Tuning a minibinder against an ArsC family protein

The target is an ArsC family protein, a member of a group named for arsenate reductase. Its binding site is made of loops and neighboring stretches of helix, with a mix of charged, polar and nonpolar side chains.

Target sequence: MLFVCYPKCTTCQKAKKWLTEKGISFEERDIKTENPTKEELEAWYKKSGLPLKRFFNTSGILYKEMKLKDRLPEMTEDEQLTLLSTDGMLVKRPILISDEQVLVGFKEKEWETLKA

The starting design is a helical minibinder of 64 residues: SFYNFLSPEEKEMADEMAEEFEGMANYLDVLIDLMEKNGEYGEAYKEAVELKKFVVFLIDFLSQ

The two are predicted to dock like this:
């Protein structure tokens, strides 16, 4: 399992504690210094079955400064994936990637569906 | 828990409020990281840490 996070993020720390308490093994990746590639984001998006908007850090400084709330509806999915690949701080965290699932943002109810 | 006594409409409101507080925590995470990297452990740092603790408490309260 790959756990993509910003190490200083409170939400990421809560999710990591949850994984550890469940005895789930994972590899950790820093979303800021090793940001997701466009190819990775596309693969994760397709596997997740989630709306692409879920992959945006909507509370983030960059999201607000770039006025993405108003811009995203006018962008294609390919354009949105390209944008997400430009800066890891635009990407919602944590992301948990397994062979069967991709989970985006820590929501305990969703993470309890995890097949370990 | 407080959450379990809420109507469906009230649960939606609580979820939206918790999401707003999560955003505040994310802001504070970045601010605190910046202060630590610059060695700034003064009064503003202490206030940011305490505010984050309170915000995290509210998120947990609204999610239980």

All the structures and effects described here come from computation, not from measurements in the laboratory. The binder meets the target mainly through its first helix, with a little contact from its second. Each candidate makes a few swaps in the best design so far, and they are carried forward only if predicted binding improves. Swaps always refer to binder residues.

Candidate 1 makes the swaps E22A, N26V and V56A. Glu22 hydrogen-bonds to the target's Thr11 and rests against it, Asn26 hydrogen-bonds to target Ser59, and Val56 grazes target Thr10. Predicted binding is reduced. The model cannot place this binder with confidence, so its new contacts are unknown, but neither alanine nor valine can make a side-chain hydrogen bond, which may explain the loss.

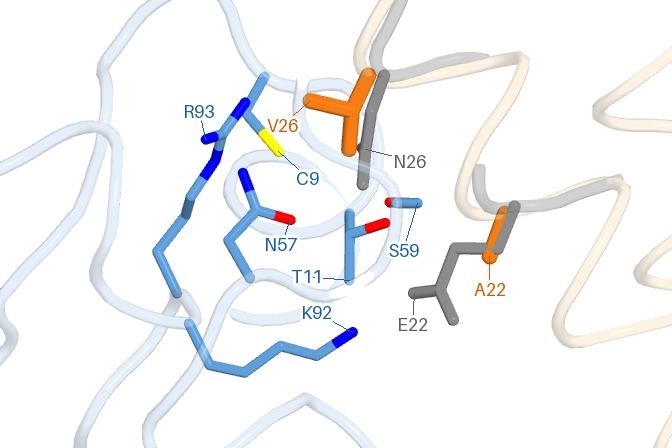
N26V and E22A are overlaid on the earlier pose near target Thr11 and Ser59, with old side chains in gray, new ones in orange and target residues in blue. Throughout, dashed lines are the polar contacts of just the one model drawn; only those that persist from model to model count as bonds in the text.

Candidate 2 combines N26Q, Y27R and D29Y. Asn26 bonds to target Ser59, and Tyr27 lies against target Ile61. Asp29 nestles against the target's Lys8, Cys9 and Thr10, hydrogen-bonding to both the backbone and side chain of that threonine. This is a poorer predicted binder, with no reliable pose. A small carboxylate is well suited to accepting a backbone hydrogen bond, and a bulky tyrosine probably cannot stand in, though the other swaps may also contribute.

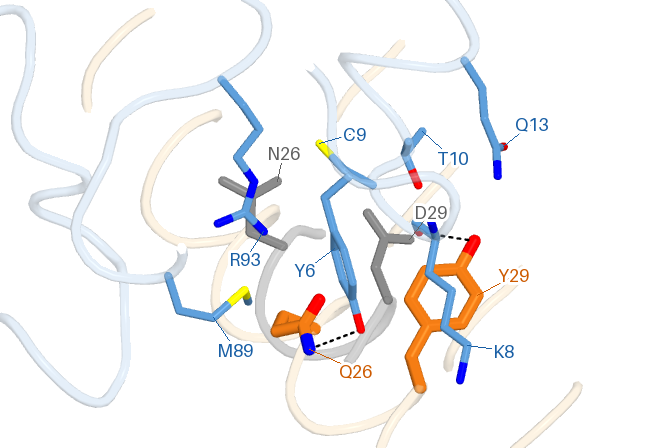
D29Y and N26Q are shown with target Lys8, Cys9, Thr10 and Arg93.

Candidate 3 pairs E22W with D29E, changing the residues that bond to the target's Thr11 and Thr10. By the model, it is less likely to bind, and its placement is uncertain. Glutamate keeps the charge at position 29 but may overshoot with its extra carbon, while tryptophan removes the acid at position 22.

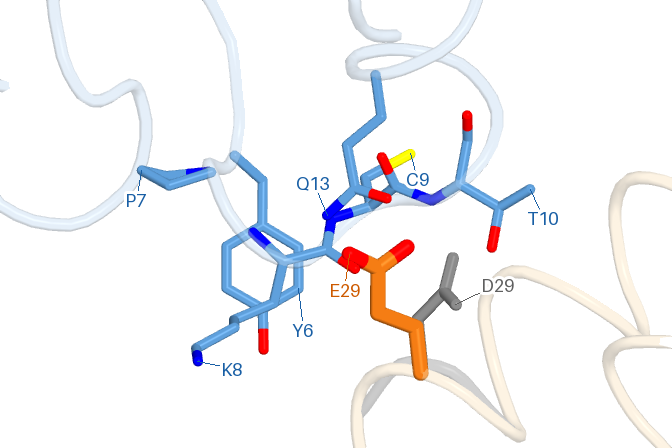
D29E is overlaid on the earlier pose beside target Lys8, Cys9 and Thr10.

In candidate 4, Y27W enlarges the ring that touches target Ile61, and D60Q neutralizes an aspartate that forms a salt bridge with target Lys14. Predicted binding falls, and no dependable pose emerges. A crowded ring or the missing charge pair could be responsible.

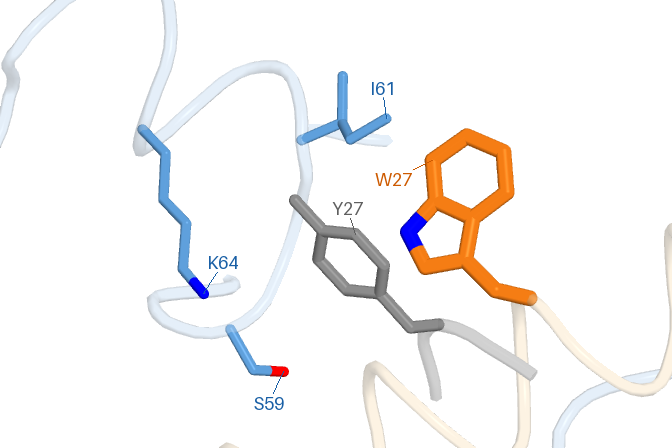
Y27W appears with target Ser59, Ile61 and Lys64.

Candidate 5 carries N26S and I59E. Asn26 bonds to the target's Ser59, whereas the binder's Ile59 only brushes target Lys14. The result is a poorer predicted binder that the model cannot dock with confidence. Serine may be too short to keep the hydrogen bond, and any attraction between the new glutamate and the lysine seems not to compensate.

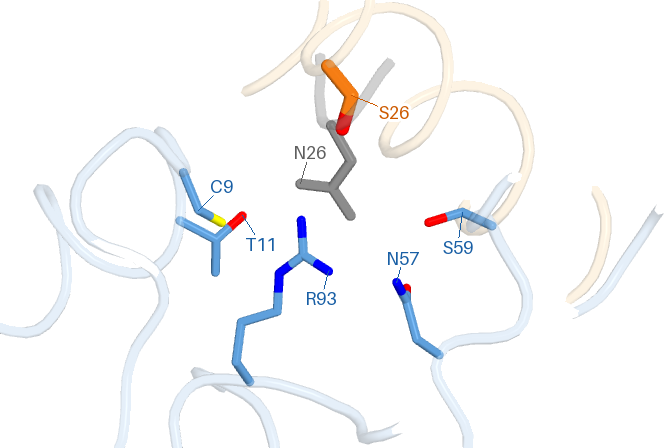
N26S is shown with target Asn57, Ser59 and Arg93.

Candidate 6 joins D29E and V56A, both beside target Thr10, which Asp29 grips and Val56 hardly reaches. Predicted binding is reduced, leaving the pose unresolved. D29E has now lost ground with different partners, suggesting that length matters here as well as charge.

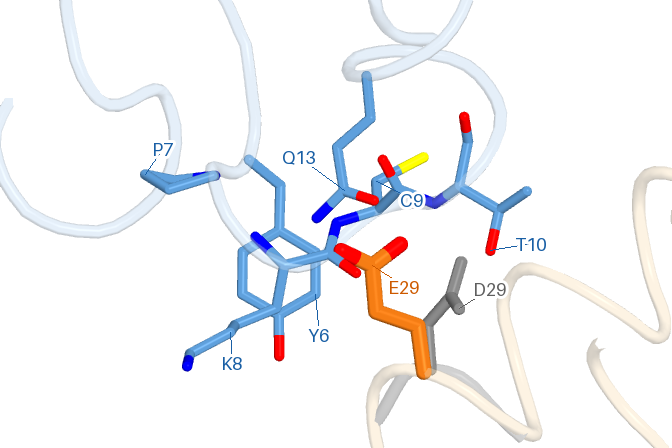
D29E is laid onto the earlier pose along the target stretch from Tyr6 to Thr10.

Candidate 7 makes E36D and K37E. Glu36 forms a salt bridge with target Lys8, and Lys37 sits near another positive side chain, the target's Lys32. Predicted binding is improved, and both swaps are carried forward. Glu37 now forms a salt bridge with that Lys32, while the shorter Asp36 has no lasting contact. Turning repulsion into attraction probably outweighs the lost bridge.

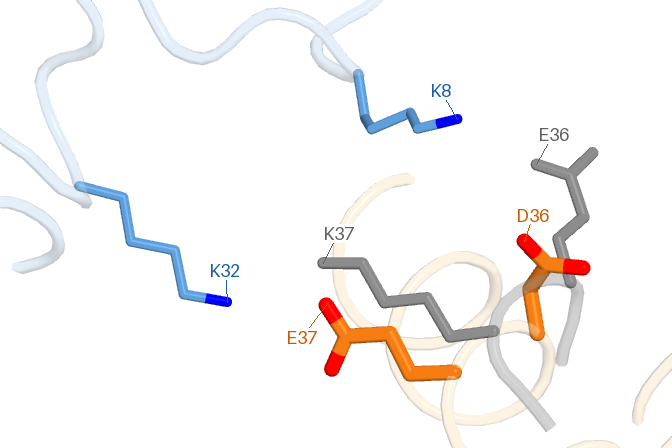
K37E and E36D appear with target Lys8 and Lys32.

Candidate 8 adds D29N and V56E to this new best design. Asp29 hydrogen-bonds to target Thr10, and Val56 skims the same residue. The model finds it much less likely to bind and gives no trustworthy pose. Asparagine keeps the size of aspartate without its charge, which may weaken the hold on the threonine, although the acid at position 56 could also be harmful.

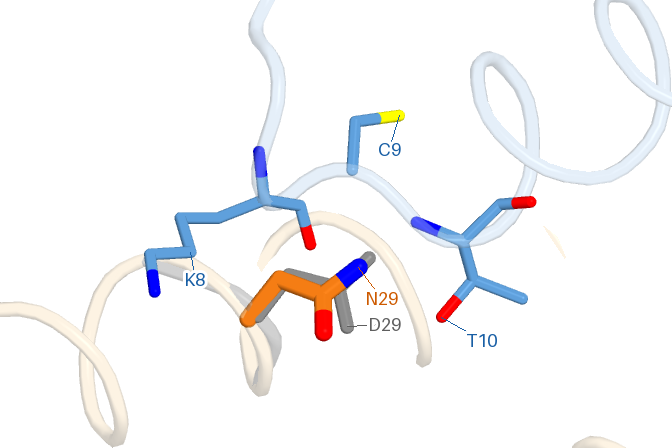
D29N is overlaid on the earlier pose by target Lys8, Cys9 and Thr10.

Candidate 9 brings together E22R, D33S and E37P. Glu22 bonds to target Thr11, Asp33 bonds to target Tyr6 and leans on it and target Lys8, and Glu37 pairs with target Lys32. Predicted binding is greatly reduced, with no clear placement. Stripping acids from a face that meets lysines is a likely cause, and proline may also disturb the helix.

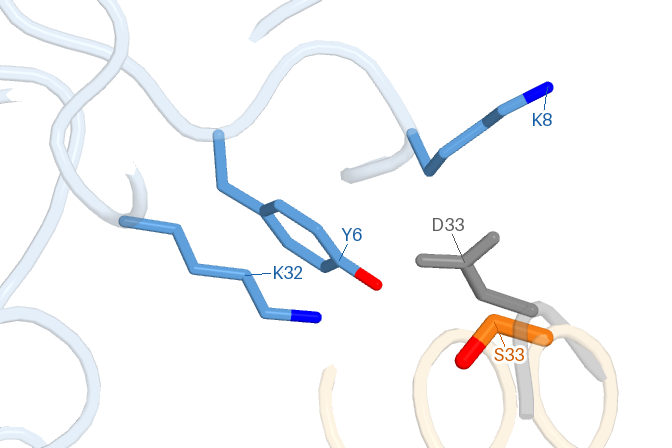
D33S is laid onto the earlier pose with target Tyr6, Lys8 and Lys32.

Candidate 10 changes three aspartates through D29M, D33E and D60N. Their polar partners on the target are Thr10, Tyr6 and Lys14, respectively. It is a far poorer predicted binder, and its contacts cannot be assigned. Two negative charges disappear and another gains a longer tether, and any of these changes could spoil the fit.

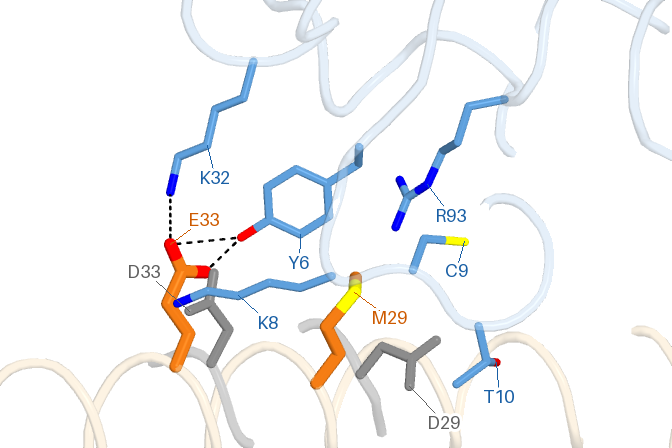
D29M and D33E are shown with target Tyr6, Lys8, Thr10 and Lys32.

Candidate 11 uses N26L, Y27M and L31V. In the best design so far, Asn26 bonds to target Thr11, while Tyr27 rests on target Ile61 and Leu31 just reaches it. Predicted binding drops sharply, and no convincing pose is found. These nonpolar replacements give up an amide and an aromatic ring, apparently without useful packing in return.

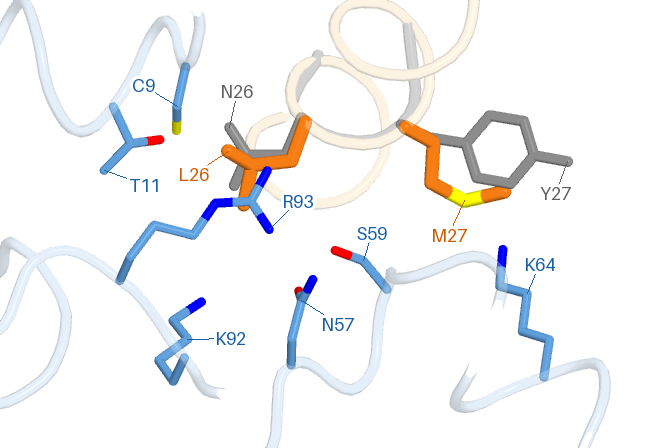
N26L and Y27M are overlaid on the earlier pose near target Thr11, Ser59 and Lys64.

Candidate 12 introduces arginines with D33R and K52R. Asp33 contacts the target's Tyr6 and Lys8, and Lys52 lightly touches target Thr10. By the model, binding is far less likely, and the pose is uncertain. K52R preserves charge, so the reversal at position 33, close to target lysines, is the more plausible cause.

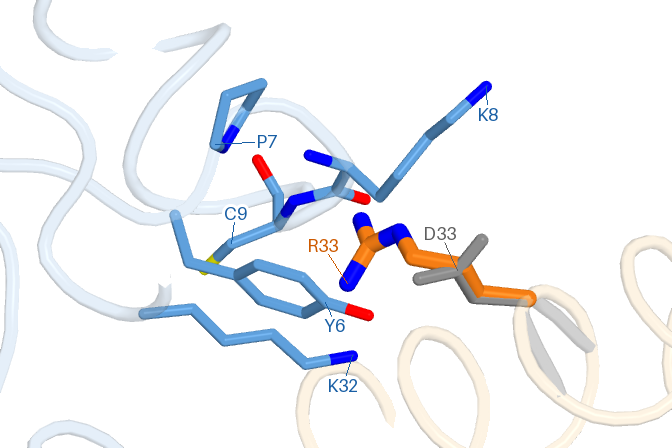
D33R is laid onto the earlier pose beside target Tyr6, Lys8 and Lys32.

Candidate 13 makes E22Q and V30I. Glu22 bonds to target Thr11, and Val30 sits against target Tyr6. Predicted binding is greatly reduced. Without a reliable pose, contacts cannot explain why such modest changes cost so much, though lost charge and added bulk are both possibilities.

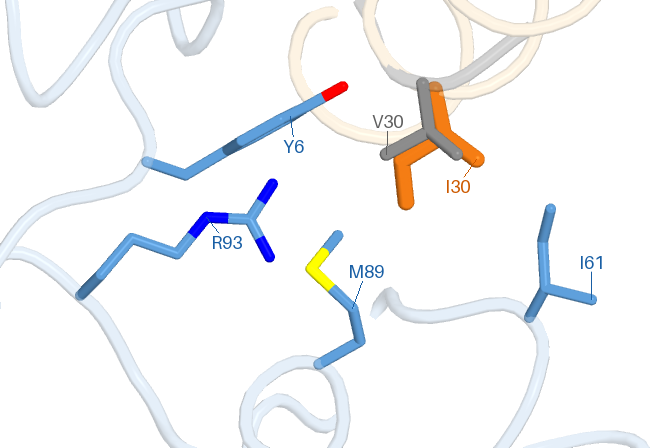
V30I is overlaid on the earlier pose among target Tyr6, Ile61, Met89 and Arg93.

Candidate 14 combines E9R, V30E and V55I. Val30 lies against target Tyr6, while Glu9 and Val55 make no consistent contact. Predicted binding is greatly improved, and all three swaps are kept. Glu30 forms a salt bridge with target Arg93, hydrogen-bonds to target Asn57 and the backbone of target Ile61, and fits against the target's Gly60, Ile61 and Met89. Nearby, the binder's Asn26 trades its bond to target Thr11 for bonds to target Asn57, Ser59 and Arg93.

Arg9 and Ile55 do not engage the target, so V30E is the likeliest source of the gain, although it is not tested alone. Glutamate seems long enough to carry its charge to polar groups that valine cannot satisfy, while its carbon stem supplies packing.

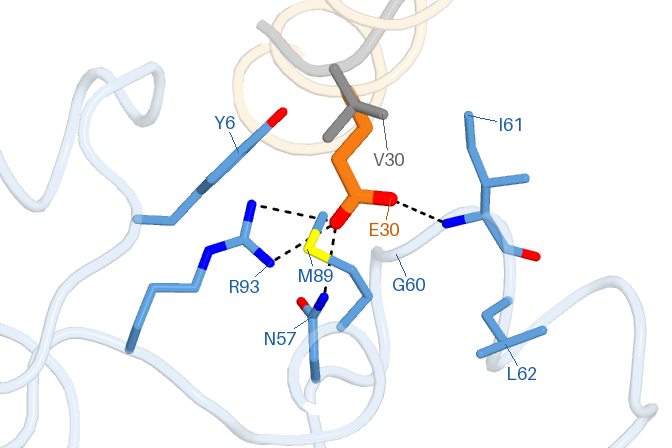
V30E is shown with target Asn57, Gly60, Ile61, Met89 and Arg93.

Candidate 15 applies D29E, E30S and D60E to that design. Asp29 holds target Thr10, Glu30 makes the network around target Arg93, and Asp60 now only grazes target Lys14. The outcome is a much poorer predicted binder with no settled pose. Serine lacks the reach and charge of glutamate, and lengthening position 29 probably adds to the damage.

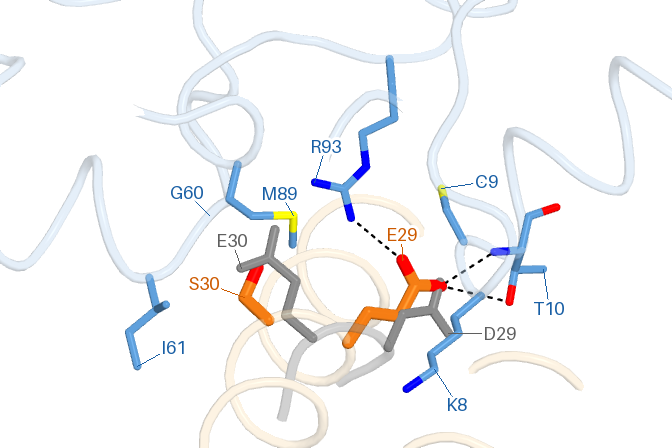
D29E and E30S appear with target Thr10, Ile61, Met89 and Arg93.

Candidate 16 makes D29M, D33Q and E37Q. Asp29 bonds to target Thr10. Asp33 bonds to target Tyr6 and now has salt bridges to target Lys8 and Lys32, and Glu37 also pairs with that Lys32. Predicted binding is sharply reduced. Met29 lies against the target's Tyr6, Lys8 and Cys9 but loses the threonine bonds. Gln33 touches and hydrogen-bonds to target Lys8, and Gln37 scarcely meets target Lys32. A bridge that Asp36 makes to target Lys8 in the best design so far also disappears. Neutral contacts seem a poor substitute for these charged ones.

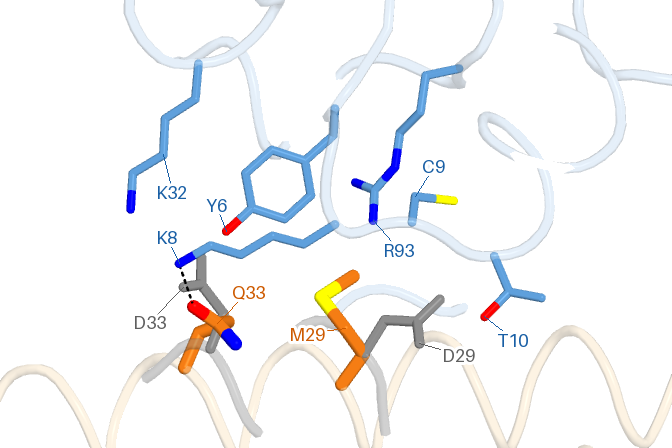
D29M and D33Q are shown with target Tyr6, Lys8, Cys9, Thr10 and Lys32.

Candidate 17 carries Y3R, A18K and D36E. Tyr3, in a loop, and Ala18, in the first helix, have no stable target contact, while Asp36 pairs with target Lys8. It is a better predicted binder, and all three swaps are kept. Glu36 maintains the salt bridge, Arg3 and Lys18 make no steady contact, and the unchanged Glu19 gains a bridge to target Lys107. That new pair may help, but the contacts do not reveal which swap is responsible.

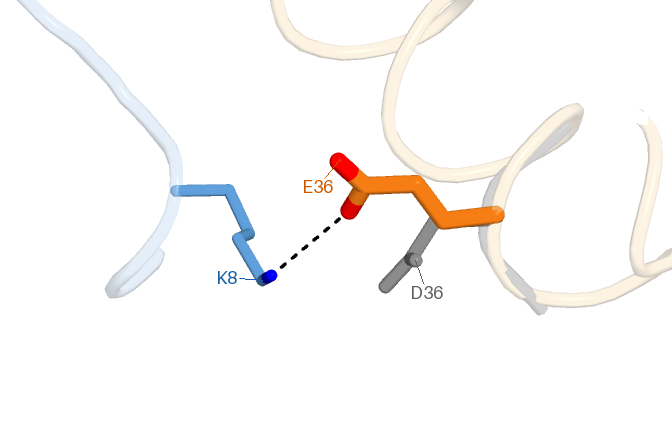
D36E is shown beside target Lys8.

Candidate 17 is the best design overall, with a confidently modelled interface and much better predicted binding than the start. It retains Y3R, E9R, A18K, V30E, K37E and V55I, with position 36 back at its original glutamate.

Final sequence: SFRNFLSPREKEMADEMKEEFEGMANYLDELIDLMEENGEYGEAYKEAVELKKFIVFLIDFLSQ

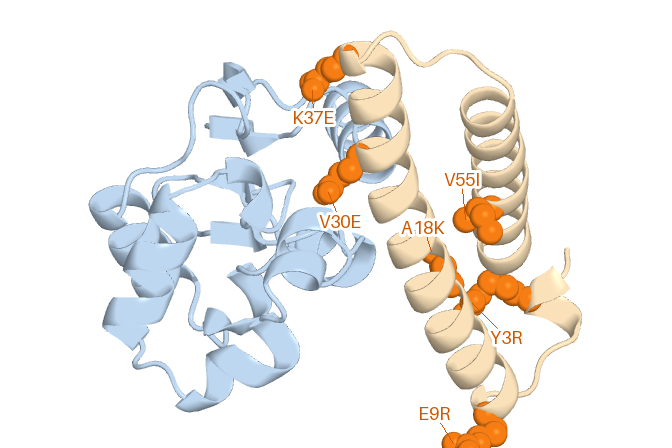
The whole final complex shows the target in pale blue and the binder in pale orange, with side chains that differ from the start as orange spheres.

Against this target, the predictions favor an acidic helix face with side chains of well-matched length. At its center, they favor a short aspartate at position 29 for target Thr10, a longer glutamate at 30 for target Arg93, Asn57 and the Ile61 backbone, and an aspartate at 33 for target Tyr6 and the nearby lysines. Asparagine at 26 extends the hydrogen bonding, and tyrosine at 27 covers target Ile61 and Lys64. Around this center, acids at 19, 36, 37 and 60 pair with the target's Lys107, Lys8, Lys32 and Lys14, respectively, and the binder's Lys52 bonds to target Thr10.

The predictions disfavor positive charge at 33 or 37, neutralizing or lengthening the aspartates at 29 and 33, and replacing Glu22, Asn26 or Tyr27. Because the swaps come in groups, each of these preferences is an inference, best supported where the same pattern recurs, as it does at position 29.